# Shaping an antibody against a PepSY domain

The surface this antibody covers is mostly β-strand, bordered by loops and a little helix, with aromatic side chains lying among polar ones. It belongs to a PepSY domain-containing protein from Lactobacillaceae, and our binder is an Fv made of VH and VL chains. All structures and binding outcomes here are computed, not measured.

Target sequence: MGNLATVTPAETMKLVSLFRKNGFRGEYASIAHCETGGEDYTVVMVDAKTSVKGLFHASLADHTIQFQHVITN

Starting design: VH: QVQLQQPGAELVKPGASVKLSCKASGYSFKYSDMNWVKQRPGQGLEWIGNVHIYDGTINYNEKFKNKATLTVDTSSSTAYMQLSSLTSDDSAFYYCVRTYNVGMYYWGQGTLVTVSA VL: EIVMTQAAPSVPVTPGESVSISCRSSKSLLGYFGLTLLNWFLQRPGQSPQLLIYRVSKRASGVPDRFSGSGSETAFTLRTSRVEAEDVGVYYCMQSVQFPYTFGSGTKLELK

Folding the sequences together gives this model.
């Protein structure tokens, strides 16, 4: 498998805007394309108060955010 | 278009088991949670548990951990709940409920399970 | 577990009135990442529940703007203005902050 495409600054801005519009608060530890690319993304946020990391899947095409789980590792 | 297809009814005898299905379509099954909810006729709602389909994690309400077994088949986009050792207290509607955005839920039509001697 | 309390089991209304339905939680529903995971569902007669409001105040797709939600960490209100016949049913609040997820006992909205 070749390298996955890097998330562009424009994509990052759209994703951050989507999360902020939906009221999420925290820092973005990583943003990456999902396994197959496209407009689906894996986003890791860090909660400002607790430093807990959360894994999210997001779609710019569908304007959706799905919380997956807390990252314990 | 999102759909969660559940059989309308199941008639079963006390002491038996039943396996309820929930066939999903119209969304990325792998990246959602699937929940199950019990509602006795004319009564309130109880969360049974869920499956985080991406990594297979299962969370049970302690009240149901010895009653319900949750599984998924990702190849058919189908979630299952098996109810064991059925009694009249298990007679209820059982809904599958997709989490499709943070804090957002889509409900199946429900299966009415009737436990009758 | 978090207990969700809906003190009113039913609310009779006249079409066109505004109505508020209350829900309280035994613990704060503030979650990680600024999330307050309090939802409202409507179960119309003979139907499965449907999402009306998520995250306290956000309307689900297709929900009329006469529905609104508000609240704090432990006290929440669903309001509907200009009640219509199709608004008849049982309204449930639910928390999804911690397992087990829990529902309020429901508030039945009835037309006079």
């Amino acid at each position: 498998m070749g390298n996955l495409a890097t998330v562009t600054p424009a994509e990052t801005m759209k994703l951050v805007s989507l999360f902020r519009k939906n009221g999420f608060r925290g820092e973005y530890a990583s943003i990456a394309h999902c396994e197959t690319g496209g407009e689906d993304y894996t986003v890791v946020m860090v909660d400002a108060k607790t430093s807990v990391k959360g894994l999210f899947h997001a779609s710019l095409a569908d304007h959706t955010i799905q919380f997956q789980h807390v990252i314990t590792n | 278009q999102v759909q969660l297809q559940q059989p309308g009814a199941e008639l079963v005898k006390p002491g038996a088991s039943v396996k309820l299905s929930c066939k999903a379509s119209g969304y990325s099954f792998k990246y959602s949670d699937m929940n199950w909810v019990k509602q006795r006729p004319g009564q309130g709602l109880e969360w049974i548990g869920n499956v985080h389909i991406y990594d297979g994690t299962i969370n049970y309400n302690e009240k149901f951990k010895n009653k319900a077994t949750l599984t998924v088949d990702t190849s058919s986009s189908t979630a299952y709940m098996q109810l064991s050792s059925l009694t009249s207290d298990d007679s209820a509607f059982y809904y599958c409920v997709r989490t499709y955005n943070v804090g957002m839920y889509y409900w199946g039509q429900g299966t009415l399970v009737t436990v009758s001697a | 577990e978090i207990v969700m309390t809906q003190a009113a089991p039913s609310v009779p209304v006249t079409p066109g009135e505004s109505v508020s339905i209350s829900c309280r939680s035994s613990k704060s529903l503030l979650g990680y990442f600024g999330l307050t995971l309090l939802n409202w569902f409507l179960q119309r007669p003979g139907q499965s529940p449907q999402l009306l409001i998520y995250r306290v105040s956000k309307r689900a797709s297709g929900v009329p703007d006469r529905f609104s939600g508000s609240g704090s960490e432990t006290a929440f209100t669903l309001r509907t203005s200009r009640v219509e016949a199709e608004d008849v049913g049982v309204y449930y609040c639910m928390q999804s902050v911690q397992f087990p997820y829990t529902f309020g006992s429901g508030t039945k909205l009835e037309l006079k």

Numbering runs sequentially along each chain and follows no antibody scheme. At the start, VH CDR-H3 lies along the target strand around I65, while VL CDR-L1 reaches target F24, D47 and F56. We compare each variant with the incumbent, the best design so far.

## 1. VH N101W

We begin in CDR-H3 with VH N101W, and computed binding goes down. The asparagine rests against target T64 and hydrogen-bonds to the backbone of target I65. Tryptophan is much bulkier and may not reproduce that bond, but the variant cannot be placed reliably on the target, so this is an inference. We keep asparagine.

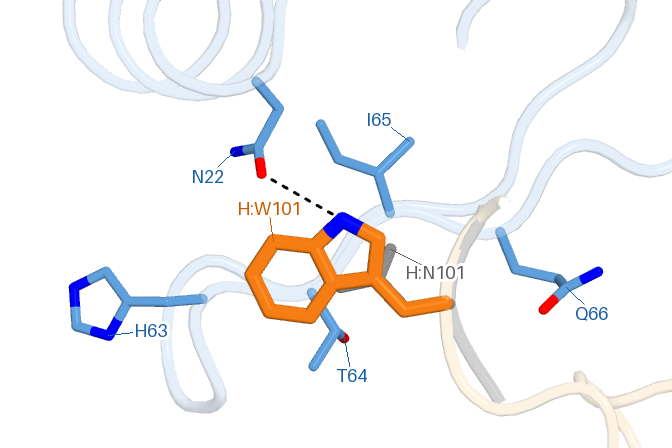
VH N101W is shown near target T64, I65 and Q66, with the old side chain gray, the new one orange and target residues blue. Dashes in these pictures mark polar contacts in a single prediction; only those that persist from model to model count as bonds in the text.

## 2. VL G34L and L35Y

Changing two CDR-L1 neighbours, VL G34L and L35Y, reduces predicted binding. In the incumbent, the glycine skims target G23, R25 and D47, and the leucine leans on target F24. Both replacements add bulk and could crowd the loop. With no dependable model of the new complex, we cannot say which matters, and neither is kept.

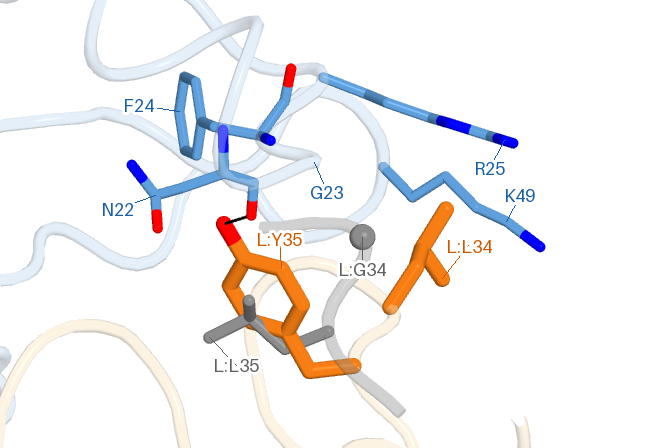
VL G34L and L35Y appear beside target G23, F24 and R25.

## 3. VH V102N

With VH V102N in CDR-H3, predicted binding is essentially unchanged. Valine sits among target F24, F56, I65, Q66 and F67, pairing its backbone with that of I65. Asparagine instead hydrogen-bonds to the backbones of target I65 and F67, while its own backbone bonds to Q66.

Elsewhere, VL F33 and L35 gain contact with target F67, and VH H52 loses its bond to target Q68. Polar contacts seem to compensate for lost packing. Valine stays in the incumbent.

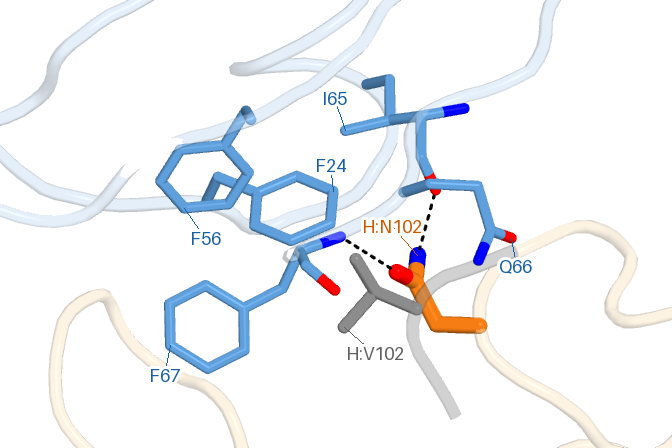
VH V102N is shown among target F24, F56, I65, Q66 and F67.

## 4. VL G34L and R55S

Pairing VL G34L with R55S is expected to reduce affinity. The CDR-L2 arginine donates a hydrogen bond to the backbone of target N22, probably beyond a serine's reach. Leucine again replaces a glycine lying close to the target. Either could be responsible, and the bound arrangement is too uncertain to tell. Both changes are dropped.

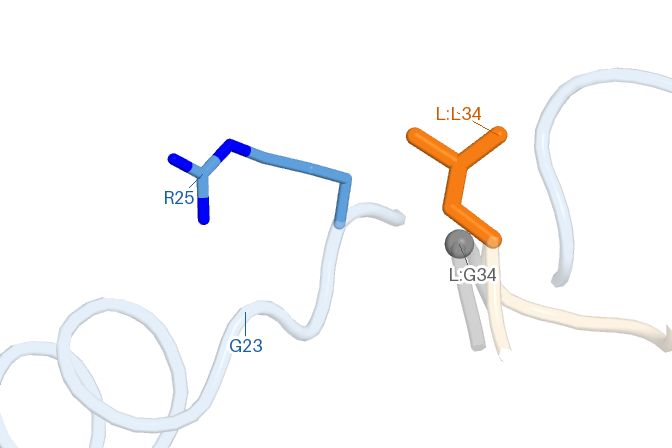
VL G34L is drawn with target G23 and R25.

## 5. VH D55K and N101G

The combination of VH D55K and N101G comes out behind in the prediction. The first change reverses a CDR-H2 charge that only grazes target H69. The second removes the side chain that meets target T64 and I65, and may loosen CDR-H3. No trustworthy structure separates these effects, and the incumbent stands.

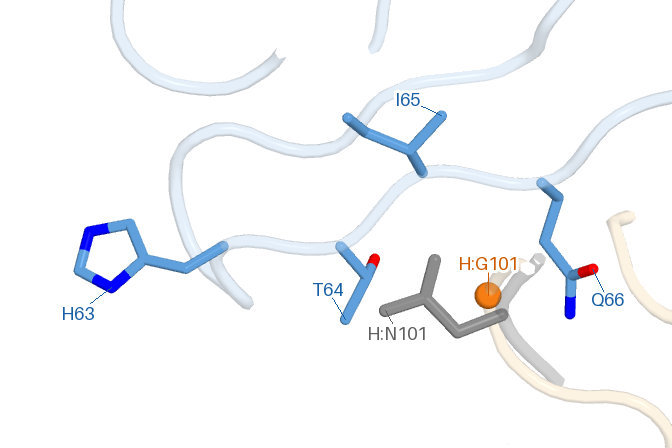
VH N101G lies alongside target H63, T64, I65 and Q66.

## 6. VL L35G

For VL L35G alone, the predicted effect is negative. Leucine offers a nonpolar surface to the ring of target F24, and glycine has no side chain to take its place. Lost packing or a floppier CDR-L1 could explain the result, although the new contacts are unresolved. Leucine remains.

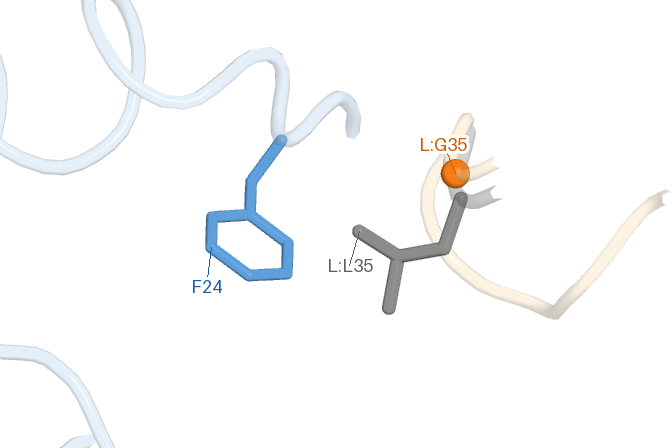
VL L35G is shown opposite target F24.

## 7. VL F33V

When we make VL F33V, computed binding falls. This CDR-L1 phenylalanine nestles against target M45, V46, D47, G54 and F56, while its backbone bonds to R25 and D47. The variant has no reliable placement, but valine is plausibly too short to cover the same patch. We retain phenylalanine.

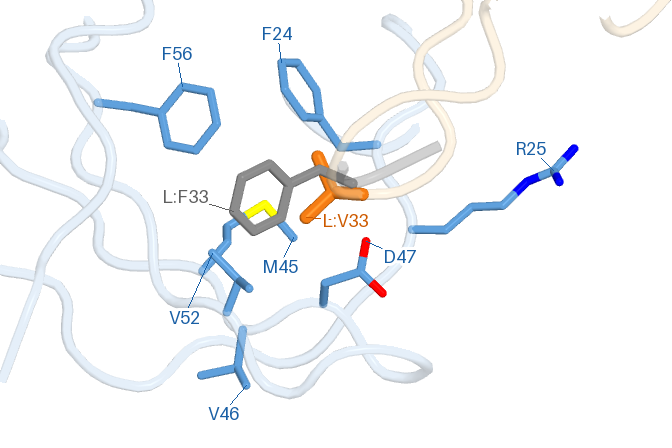
VL F33V appears with target R25, M45, V46, D47 and F56.

## 8. VL F33I

With VL F33I, predicted binding is also reduced, and the incumbent holds. Isoleucine is larger than valine and strongly hydrophobic, yet it too yields no convincing complex. This suggests that the patch around target M45 and F56 needs the reach or flat shape of a ring as well as a greasy surface.

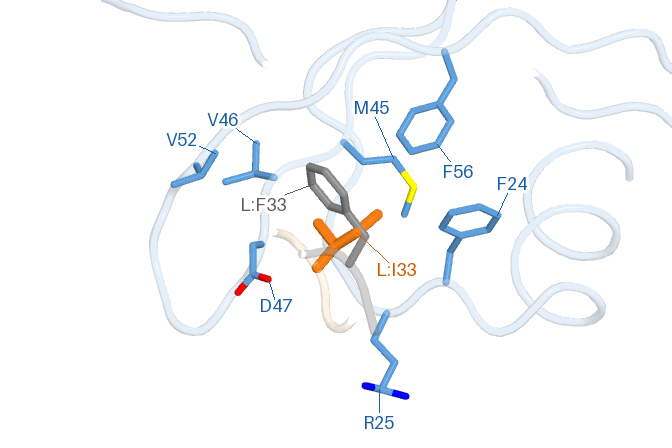
VL F33I is pictured near target M45, D47, V52 and F56.

## 9. VH H52T

In CDR-H2, VH H52T leaves computed binding about level. Threonine preserves the histidine's packing against target Q68 and H69 but loses its hydrogen bond to the Q68 backbone. A new bond from VH S32 to target Q66 may make up the difference. The change is not carried forward.

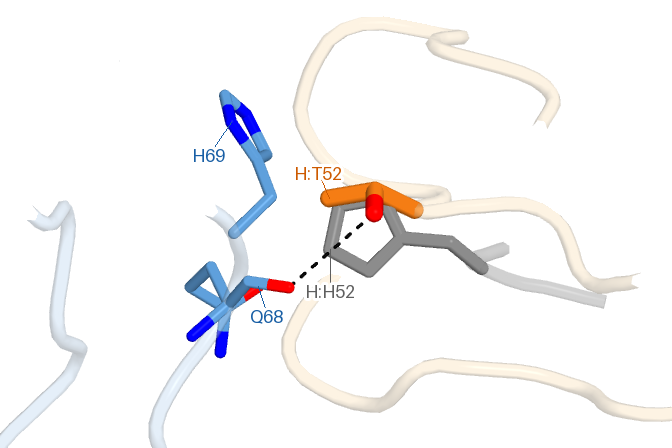
VH H52T sits beside target Q68 and H69.

## 10. VH K30N

The predicted effect of VH K30N, in CDR-H1, is roughly neutral. Lysine only brushes target E35, and asparagine makes no lasting contact, so there seems little to lose directly. VH D33 gains a bond to target Q66, while VH H52 loses its bond to target Q68 and VH V102 its packing against target I65. We stay with lysine.

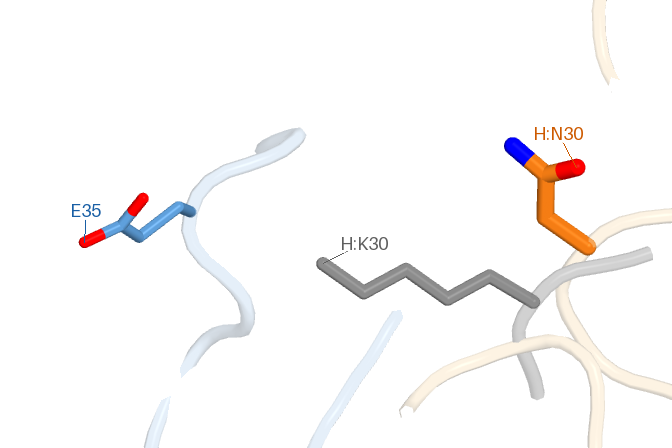
VH K30N is shown with target E35.

## 11. VL F33G and G34A

Together, VL F33G and G34A are expected to reduce affinity. One removes the ring that lies against target M45 and F56, and the other adds a methyl group near target G23 and R25. Losing the ring fits the earlier results at VL 33, but the paired changes and an uncertain complex prevent us from assigning a cause. Neither is adopted.

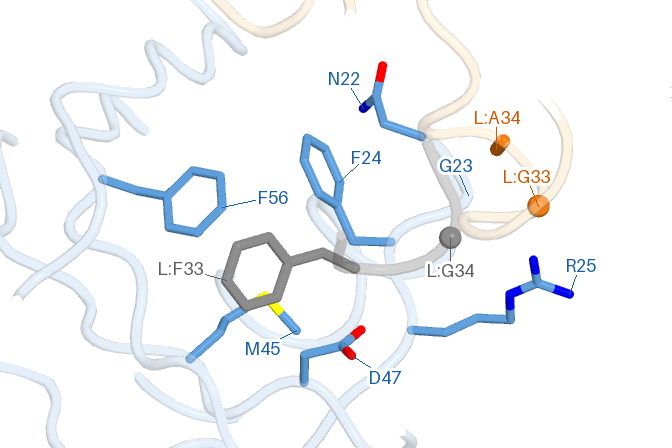
VL F33G and G34A are overlaid on the earlier design's pose, near target G23, R25, M45, D47 and F56.

## 12. VH Y31L

VH Y31L comes out about even in the prediction. The CDR-H1 tyrosine rests on target H57, whereas leucine makes only glancing contact with target D40, H57, Q66 and Q68. This ring apparently contributes little in the present setting. The starting design is still our incumbent.

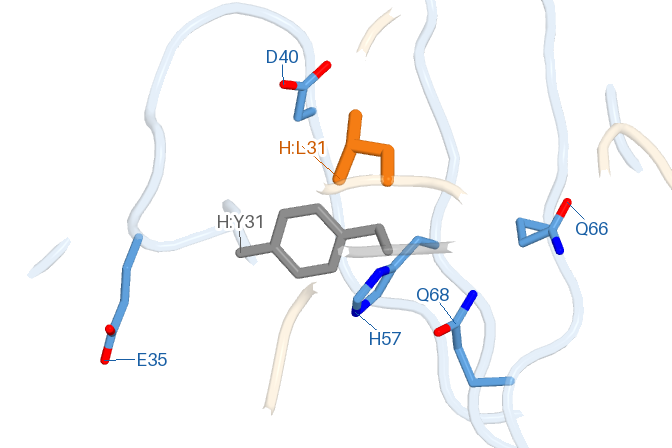
VH Y31L is drawn among target D40, H57, Q66 and Q68.

## 13. VH Y27H

With VH Y27H, also in CDR-H1, computed binding goes up. Neither residue holds a steady contact with the target, but VH Y100 in CDR-H3 now packs against target T64. The smaller ring may let the loops settle differently, though the contacts do not show how. This variant becomes the incumbent.

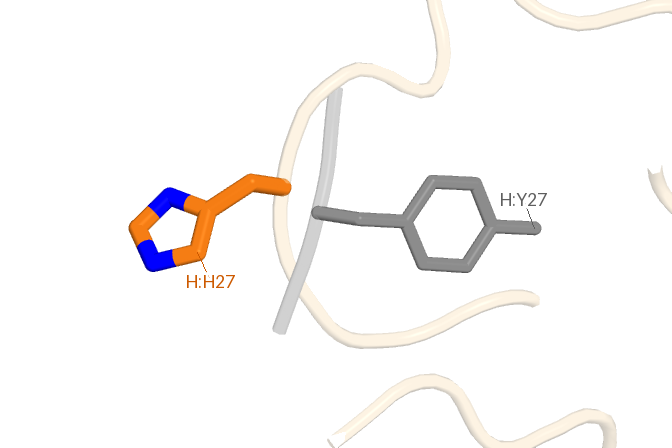
VH Y27H is shown with no target residue close enough to draw.

## 14. VH D55Y and V102N

Adding VH D55Y and V102N is expected to enhance affinity. In the current incumbent, the aspartate hydrogen-bonds to target H69, and the longer tyrosine bonds to target H57 instead. At VH 102, asparagine gives up much of valine's packing and bonds to the backbones of target I65 and F67, as an amide can along an exposed strand.

VL F33 and L35 gain contact with target F67, and VL R55 with target F24, while VH Y100 loses a backbone bond to target Q66. V102N alone is neutral in the starting design, but D55Y is never tested alone, so the credit stays with the pair. We carry both forward.

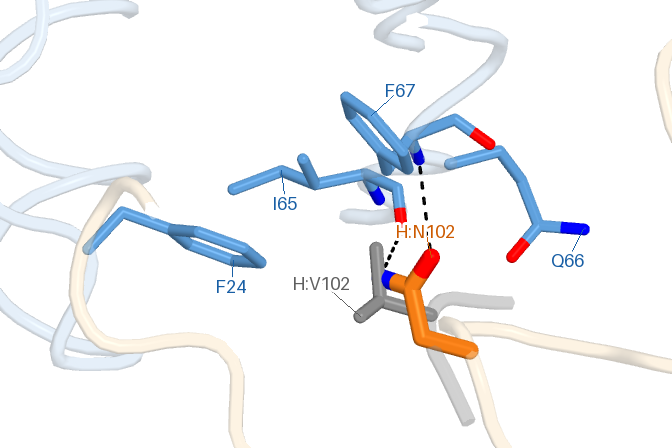
VH V102N appears with target F24, I65, Q66 and F67.

## 15. VL S96N

In CDR-L3, VL S96N improves predicted binding. Neither serine nor asparagine touches the target consistently. The new contacts arise on the other chain, where VH F29 settles against target H57, A58 and S59. That suggests an indirect adjustment, whose route is unclear. The change joins the incumbent.

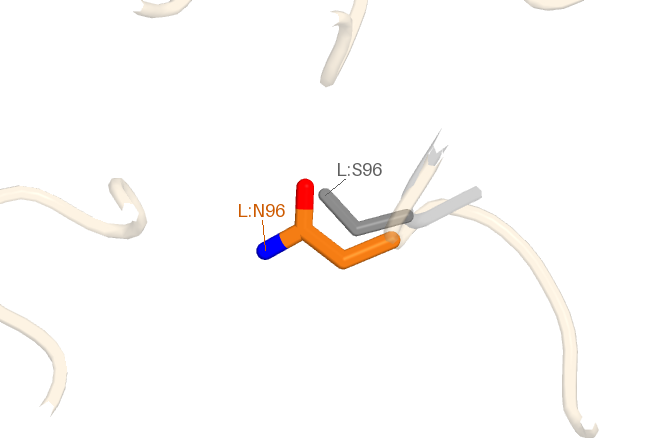
VL S96N is pictured without target residues, as none lies near enough.

## 16. VH N101W

On this updated background, VH N101W comes out behind in the prediction. Tryptophan spreads across target N22, H63, T64 and I65 and keeps the backbone bond to Q66, but asparagine's bond to the I65 backbone disappears.

VL F33 gains contact with target F24 and A29. However, VH K30 loses a salt bridge to target E35, VH Y31 its contact with target C34, and VH Y100 a bond to target T64. The wider packing apparently cannot repay these losses, so asparagine stays.

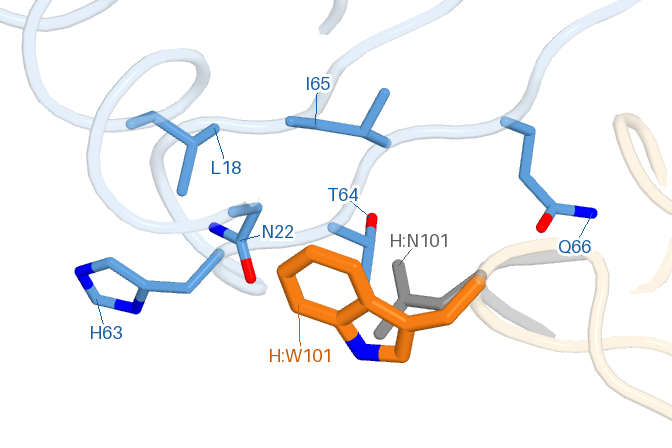
VH N101W is shown against target N22, H63, T64, I65 and Q66.

## 17. VL F33V

Applied to the current incumbent, VL F33V sends computed binding sharply down. Valine preserves the backbone bonds to target R25 and D47 and still meets M45 and F56, but it loses V46, V52, K53, G54 and F67.

VL Y32 picks up target G54, F56 and F67 while leaving T50, as though filling the vacancy. VH Y100 and N101 also lose their respective bonds to target T64 and Q66. The ring thus appears to support the interface beyond its own patch, and we keep it.

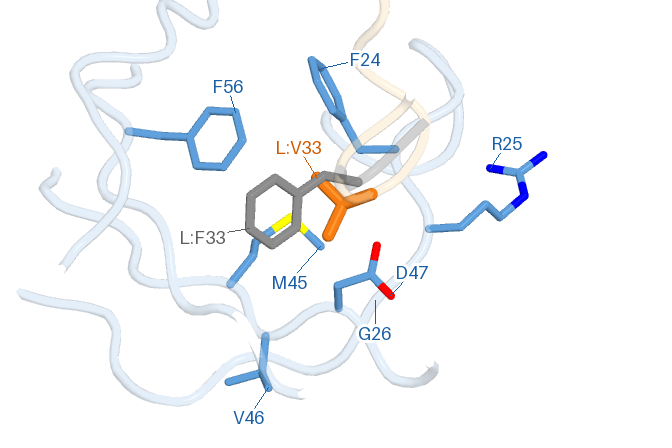
VL F33V is drawn beside target R25, M45, V46, D47 and F56.

## 18. VH Y55R

For VH Y55R, the predicted effect is negative. Tyrosine both packs against and hydrogen-bonds to target H57, whereas arginine lies against target H69. VH F29 also loses its contacts with target H57, A58 and S59. A rigid ring with a hydroxyl may organize this corner better than a flexible, charged side chain. Tyrosine is retained.

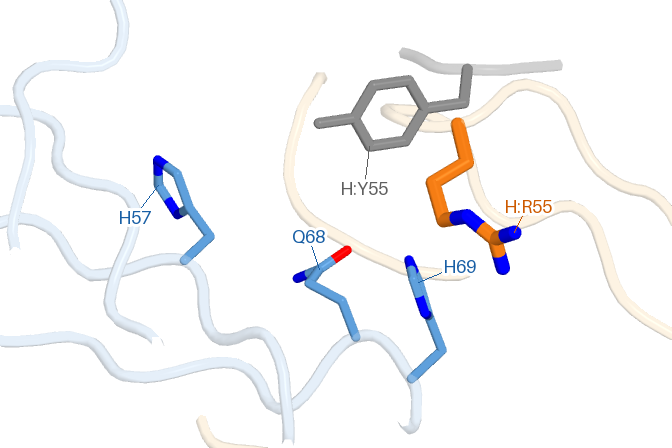
VH Y55R appears near target H57, Q68 and H69.

## What this target asks of a binder

The best design carries VH Y27H, D55Y and V102N together with VL S96N. It comes out far ahead of the start in the prediction, with moderate confidence in the modelled interface.

Final design: VH: QVQLQQPGAELVKPGASVKLSCKASGHSFKYSDMNWVKQRPGQGLEWIGNVHIYYGTINYNEKFKNKATLTVDTSSSTAYMQLSSLTSDDSAFYYCVRTYNNGMYYWGQGTLVTVSA VL: EIVMTQAAPSVPVTPGESVSISCRSSKSLLGYFGLTLLNWFLQRPGQSPQLLIYRVSKRASGVPDRFSGSGSETAFTLRTSRVEAEDVGVYYCMQNVQFPYTFGSGTKLELK

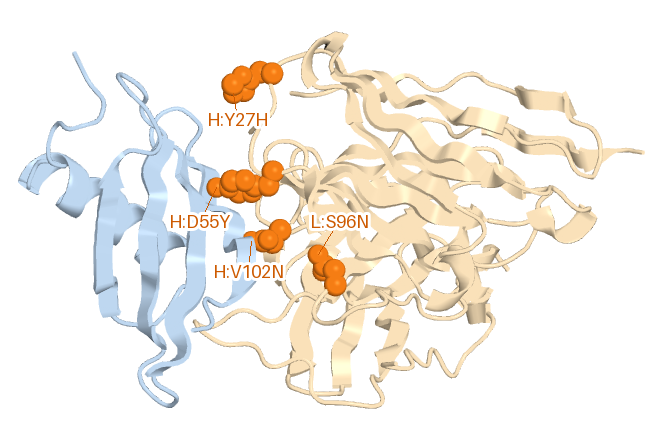
The whole final complex shows the target in pale blue and the binder in pale orange, with side chains that differ from the start as orange spheres.

On VL, the predictions favor phenylalanine at 33, covering the patch around target M45, G54 and F56. They also support leucine at 35, against target F24 and F67. Keeping VL G34 and R55 is prudent, although both are changed only in pairs.

On VH, they favor compact amides that bond to the target's strand backbone: asparagine at 101 for I65, and asparagine at 102 for F67. The latter is favored in company with tyrosine at VH 55, which engages target H57. VH H27 and VL N96 appear to help indirectly, so positions outside the contact surface deserve attention. VH 30, 31 and 52 each tolerate the replacement tried in the starting design.

The predictions argue against smaller aliphatic residues at VL 33, glycine at VL 35, tryptophan at VH 101 and arginine in place of tyrosine at VH 55. Overall, they favor an aromatic anchor from CDR-L1, joined by hydrogen bonds from CDR-H3 along the target's strand.